The starting design is an 86-residue minibinder that rests a helix, a strand and a loop against a DUF2857 domain-containing protein.

Target: MNKIPIQCPVLRRMLLAHIIEQIDGGHMDSLLRAGYSPEFLDDLRYRTTRDITNLANSPQEMWFSLSEQVISKGLHLLDMRREHAKLREYFVIHGASRRMVCAYFKLSHEEYRDLRAQLRPGGEPGGRTALPPVAVRDAIHRAWFDIQQSMSEQPCRDRIYALHQQFPELRISVLQQTIVEFAEDDELGLEIKPTTPPLQG

Starting binder: HDRRVFRVTATDADGNTLTVTVRRDGRRWEIEFPPDSGLNISVARFKRPRGLDTTDEAFIRRALEHFLFLEGRATARVTRIEDLSR

All structures and binding changes here are a computational model's predictions, not observations. Residues mentioned with numbers above 100 are the target's, and the rest are the binder's.

The target's Phe182 is surrounded by Phe46 from the binder's fourth strand and by Phe59, Arg62, Ala63, His66 and Phe67 from its helix. Further along that helix, Phe69 and Leu70 meet Phe145. On the strand, Arg45 and Lys47 make backbone hydrogen bonds with Glu184 and Ala183. Each mutant is compared with the baseline, the best design so far.

Problem: Loop residue Arg50 grazes the target's Arg128, and Phe69 lies against Phe145. Does R50E+F69R favour or disfavour binding?

Solution: It is predicted to disfavour binding. No reliable pose emerges, and neither edit can be blamed separately.

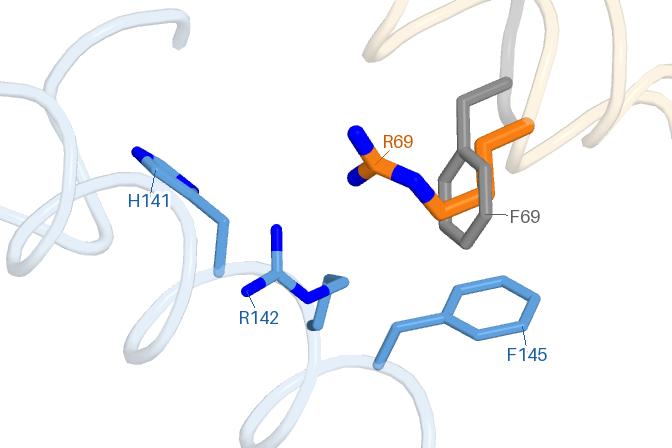
F69R near His141, Arg142 and Phe145, with the old side chain gray, the new one orange and target residues blue. In every panel, a dashed line is a polar contact in that particular model; the text counts only contacts that most of the models share.

Problem: Phe69 offers Phe145 an aromatic partner. Is F69L tolerated without loss of affinity?

Solution: No, predicted affinity drops. The mutant cannot be placed with confidence, so contacts offer no explanation.

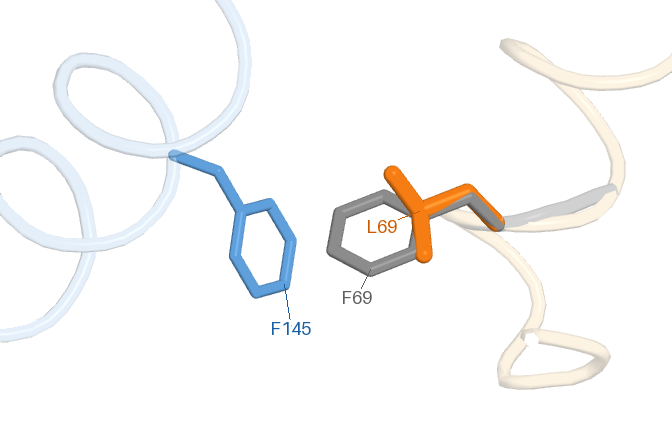
F69L beside the target's Phe145.

Problem: Phe59, on the helix, leans on Phe182. Would you keep F59Y or drop it?

Solution: Keep it; predicted binding improves, making this the baseline. Tyr59 still meets Phe182 and adds a hydrogen bond to the backbone of Glu181, though Pro49 leaves Leu131. The hydroxyl probably helps by supplying a polar contact without sacrificing the ring.

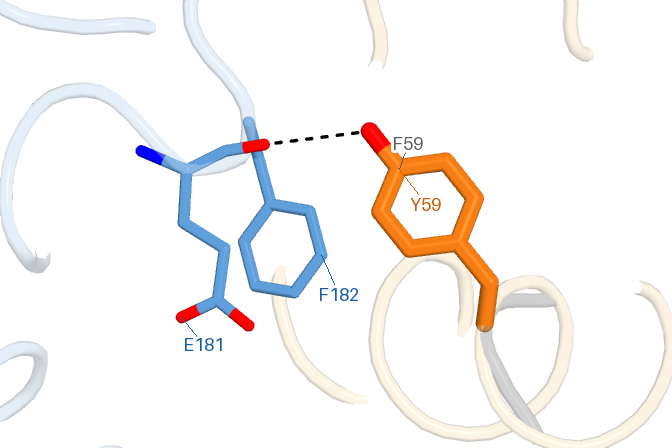
F59Y with the target's Glu181 and Phe182.

Problem: Loop residue Leu52 brushes Leu131, Arg137 and Glu181, while His66 sits against His141 and Phe182. What's the call on L52D+H66F: keep, cut, or indifferent?

Solution: Indifferent; computed binding is flat, and the baseline stays. Asp52 forms a salt bridge with Arg137, and Phe66 keeps histidine's partners. The pose shifts, costing the Lys47 and Tyr59 hydrogen bonds and Tyr59's contact with Phe182, so gains and losses may cancel.

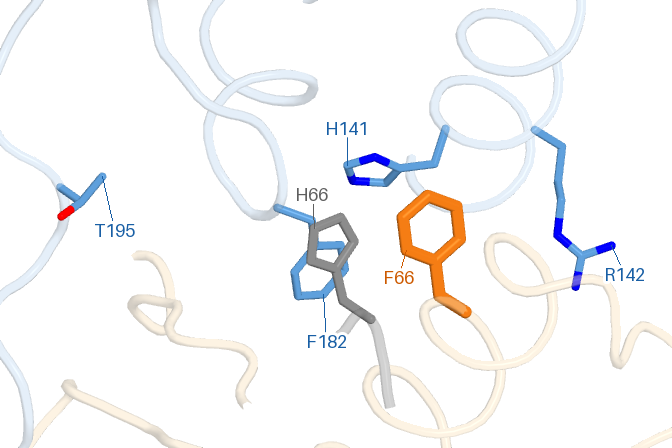
H66F among the target's His141, Arg142, Phe182 and Thr195.

Problem: His66 touches the rings of His141 and Phe182. Does H66N favour or disfavour binding?

Solution: It disfavours binding in the model. Asn66 reaches the same residues, so the contacts leave this unexplained, though a small amide may fit less snugly than a ring.

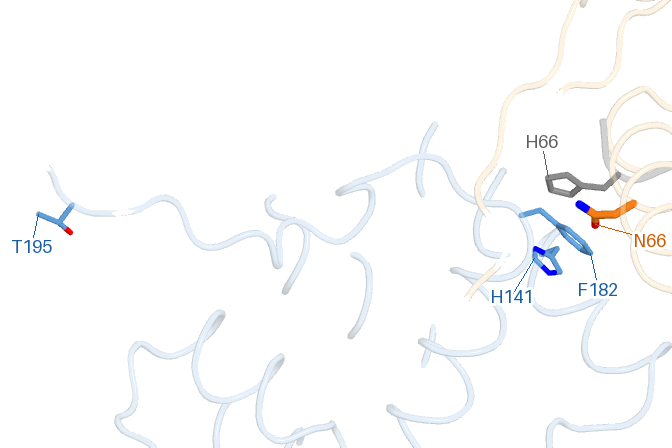
H66N near the target's His141, Phe182 and Thr195.

Problem: Leu52 only skims the target, while Arg62 touches Val134 and Phe182 and forms salt bridges with Asp138 and Glu181. Is L52P+R62K tolerated?

Solution: No, predicted affinity falls sharply, with no dependable pose. Lysine keeps the charge but may not span the acids as arginine's broad tip does. Proline could also distort the loop.

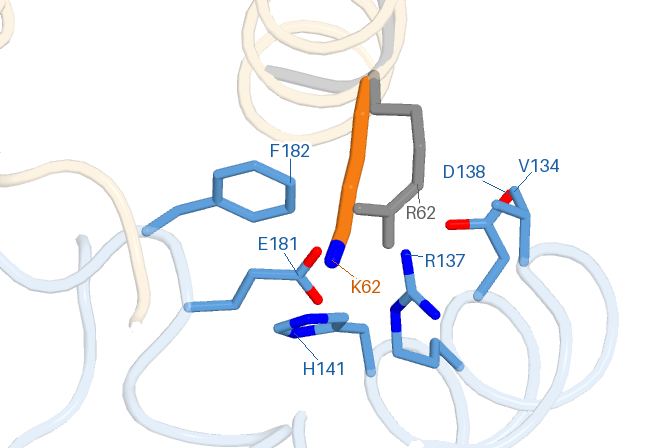
R62K with the target's Val134, Asp138, Glu181 and Phe182.

Problem: Pro49, in the loop, rests on Glu181. Would you keep P49W or drop it?

Solution: Either way; modelled binding hardly moves, and the baseline stands. Trp49 reaches Leu131 and Gln177, perhaps offsetting the loss of the Lys47 and Tyr59 hydrogen bonds.

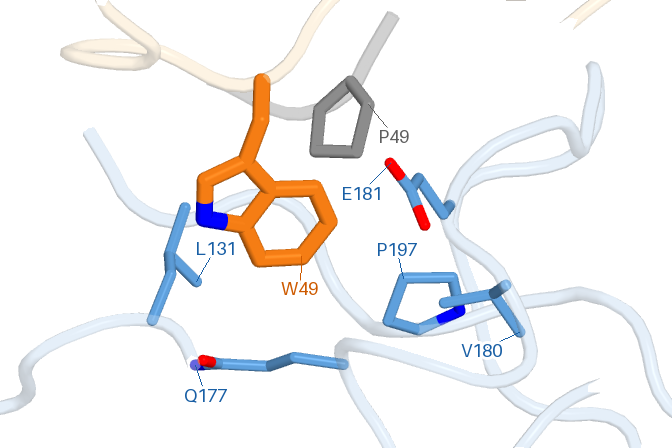
P49W near the target's Leu131, Gln177 and Glu181.

Problem: Phe46 and Arg62 both flank Phe182, and Arg62 also pairs with Asp138 and Glu181. Your call on F46S+R62D: keep, cut, or indifferent?

Solution: Cut; predicted binding is far worse, and the pose is uncertain. Aspartate would probably repel the target's acids, and serine offers little hydrophobic surface, but their effects cannot be separated here.

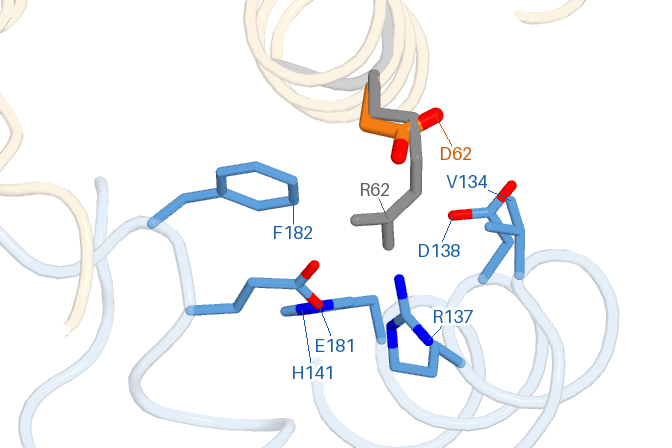
R62D with the target's Arg137, Asp138, Glu181 and Phe182.

Problem: Arg27, in another loop, makes glancing contact with Asp186. Does R27E favour or disfavour binding?

Solution: It is predicted to do neither, so Arg27 stays. Glu27 finds no lasting partner, suggesting that this position is too peripheral for its charge to matter.

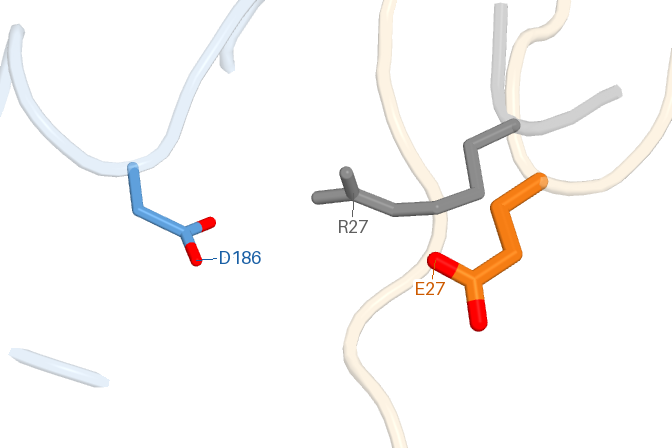
R27E and the target's Asp186.

Problem: His66 lies against His141 and Phe182. Is H66F on its own tolerated without loss of affinity?

Solution: No, computed affinity is lost, although Phe66 has the same neighbours. Since asparagine also falls short, the site may prefer histidine's combination of a ring and polarity.

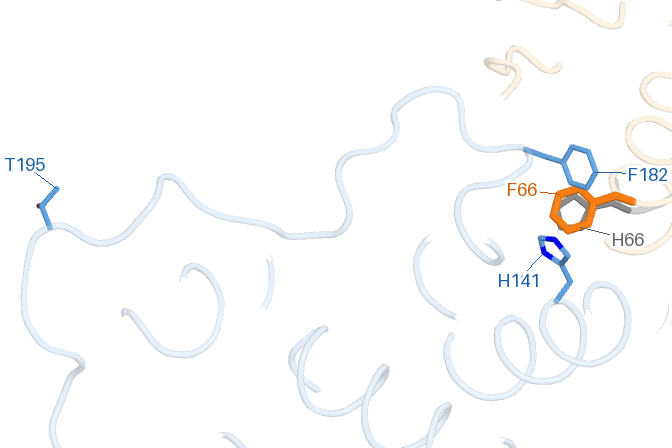
H66F beside the target's His141, Phe182 and Thr195.

Problem: In this baseline, Phe69 contacts Arg142 and Phe145. Would you keep F69N or drop it?

Solution: Either way; predicted binding is about level, and the edit is not carried forward. Asn69 gives up Phe145 but makes a backbone hydrogen bond to Arg142. Elsewhere Arg28 pairs with Asp185 and Leu70 reaches Arg142, which may compensate for the missing ring.

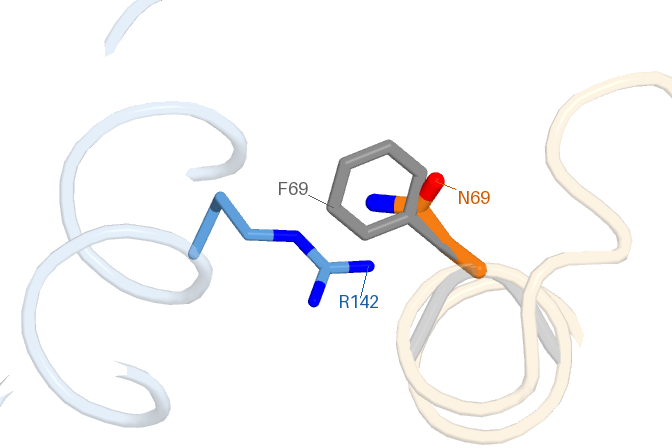
F69N with the target's Arg142.

Problem: Leu52 sits just within reach of Leu131, Arg137 and Glu181. What's the call on L52D alone: keep, cut, or indifferent?

Solution: Keep; predicted binding improves, and L52D joins F59Y in the baseline. The pose shifts, returning Pro49 to Leu131 and breaking the Lys47 and Tyr59 hydrogen bonds. Asp52 makes a salt bridge with Arg137, which seems to outweigh both those losses and the like charge of nearby Glu181. H66F probably masked this benefit earlier.

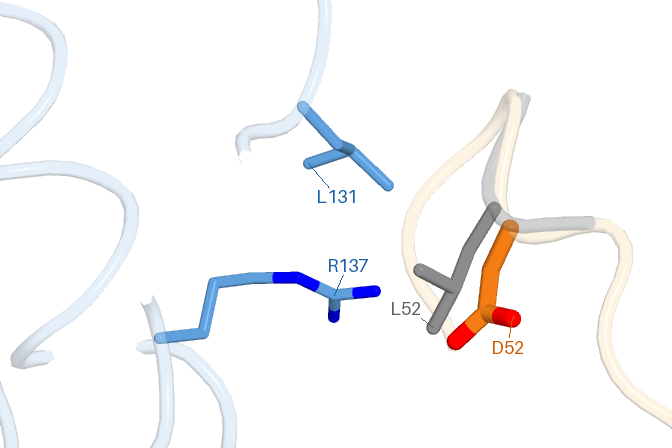
L52D near the target's Leu131 and Arg137.

Problem: Phe46 presses on Phe182 from the strand. Does F46M favour or disfavour binding?

Solution: Neither, according to the model, so Phe46 remains. Met46 holds on to Phe182 in a shifted pose, suggesting that a sizeable hydrophobic side chain can stand in for the ring.

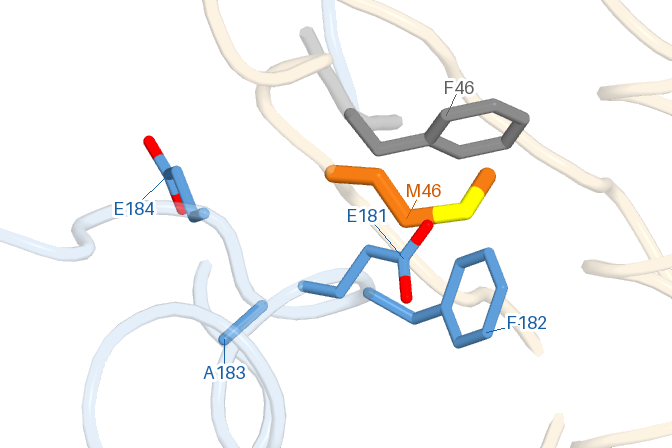
F46M beside the target's Glu181, Phe182, Ala183 and Glu184.

Problem: Arg62 bridges Asp138 and Glu181, while Glu71, also on the helix, grazes Leu199. Is R62I+E71A tolerated?

Solution: No, much of the predicted affinity is lost. Ile62 touches Val134, Arg137, Asp138 and Phe182 but cannot form salt bridges. Ala71 has no stable contact, and Arg45 stops resting on Glu184. The missing bridges are the likeliest cause, though neither edit is tested alone.

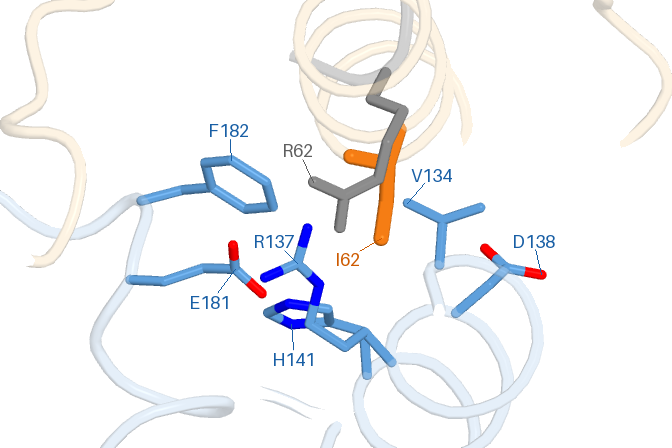
R62I among the target's Val134, Arg137, Asp138, Glu181 and Phe182.

Problem: Phe46 gives Phe182 a nonpolar neighbour. Would you keep F46Q or drop it?

Solution: Drop it; modelled binding suffers badly. Gln46 still reaches Phe182, but the pose moves and Arg45 loses its packing with Glu184. Glutamine is close to methionine in size, so polarity is probably the trouble.

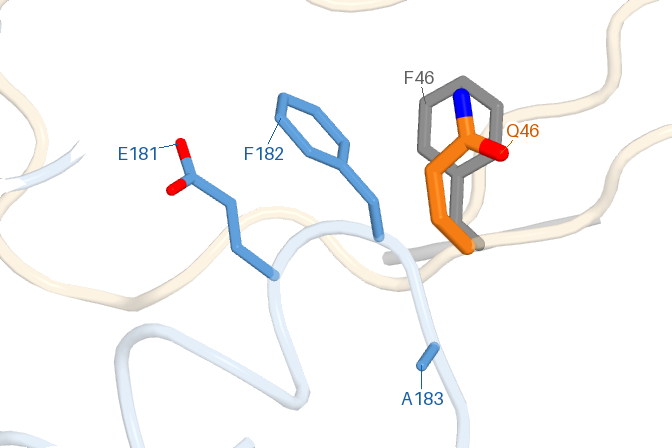
F46Q with the target's Glu181, Phe182 and Ala183.

Problem: Phe69 and Leu70 both lie against Phe145. Your call on F69L+L70Y: keep, cut, or indifferent?

Solution: Keep; computed binding improves, and both edits enter the baseline. Both new residues contact Phe145, while Thr54 gains Val134 and His66 loses His141. Moving the ring along by one position may suit this patch. F69L alone hurt an earlier baseline, but L70Y is never isolated, so the credit goes to the pair.

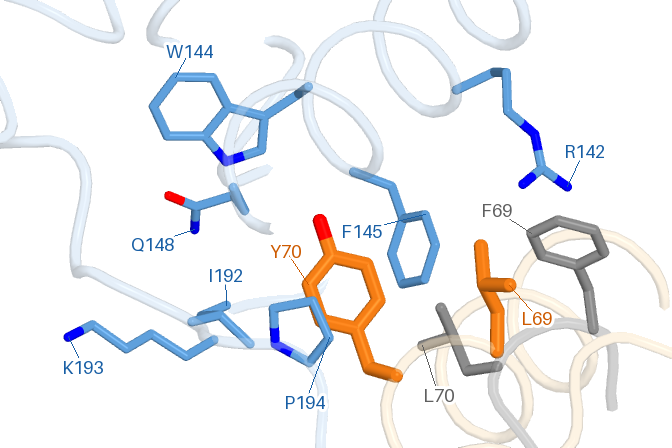
F69L+L70Y near the target's Arg142, Trp144, Phe145 and Gln148.

Problem: Arg62 touches Val134 and Phe182 and pairs with Asp138 and Glu181, while Glu71 now brushes Pro198. Does R62T+E71Q favour or disfavour binding?

Solution: It strongly disfavours predicted binding and leaves no trustworthy pose. Short, neutral threonine presumably cannot replace the salt bridges, though E71Q may contribute.

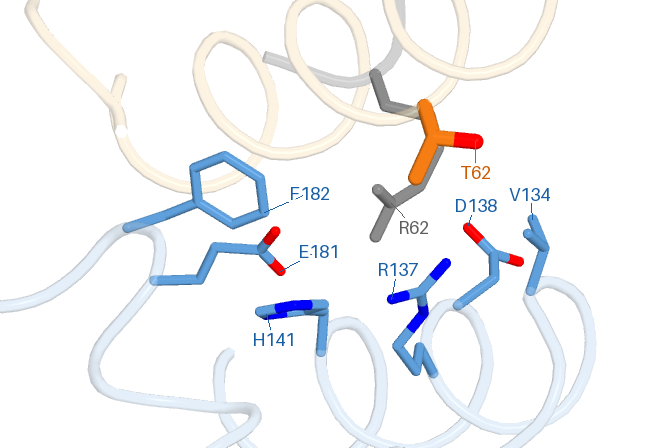
R62T with the target's Val134, Asp138, Glu181 and Phe182.

The best design overall is L52D+F59Y+F69L+L70Y. It is predicted to bind far better than the start, with a confidently modelled interface.

Final binder: HDRRVFRVTATDADGNTLTVTVRRDGRRWEIEFPPDSGLNISVARFKRPRGDDTTDEAYIRRALEHFLLYEGRATARVTRIEDLSR

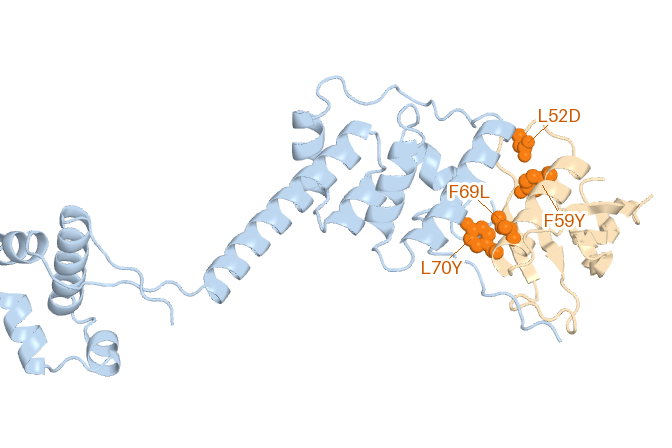
The final complex, with the target pale blue, the binder pale orange and side chains that differ from the start as orange spheres.

So what does this target want? The predictions favour a largely hydrophobic enclosure for its Phe182, built from binder positions 46, 59, 62, 63, 66 and 67. Position 46 takes phenylalanine or methionine, and histidine is the best residue tried at 66. Tyrosine beats phenylalanine at 59, although its hydrogen bond does not survive into the final design. At the target's Phe145, the preferred pairing is Leu69 with Tyr70.

The predictions also favour matched charges, with Arg62 facing the target's Asp138 and Glu181, and Asp52 facing its Arg137. They argue against polar side chains at 46, asparagine or phenylalanine at 66, and F69L by itself. They also argue for leaving Arg62 alone: every mutant that replaces it fares far worse, though each carries a second edit.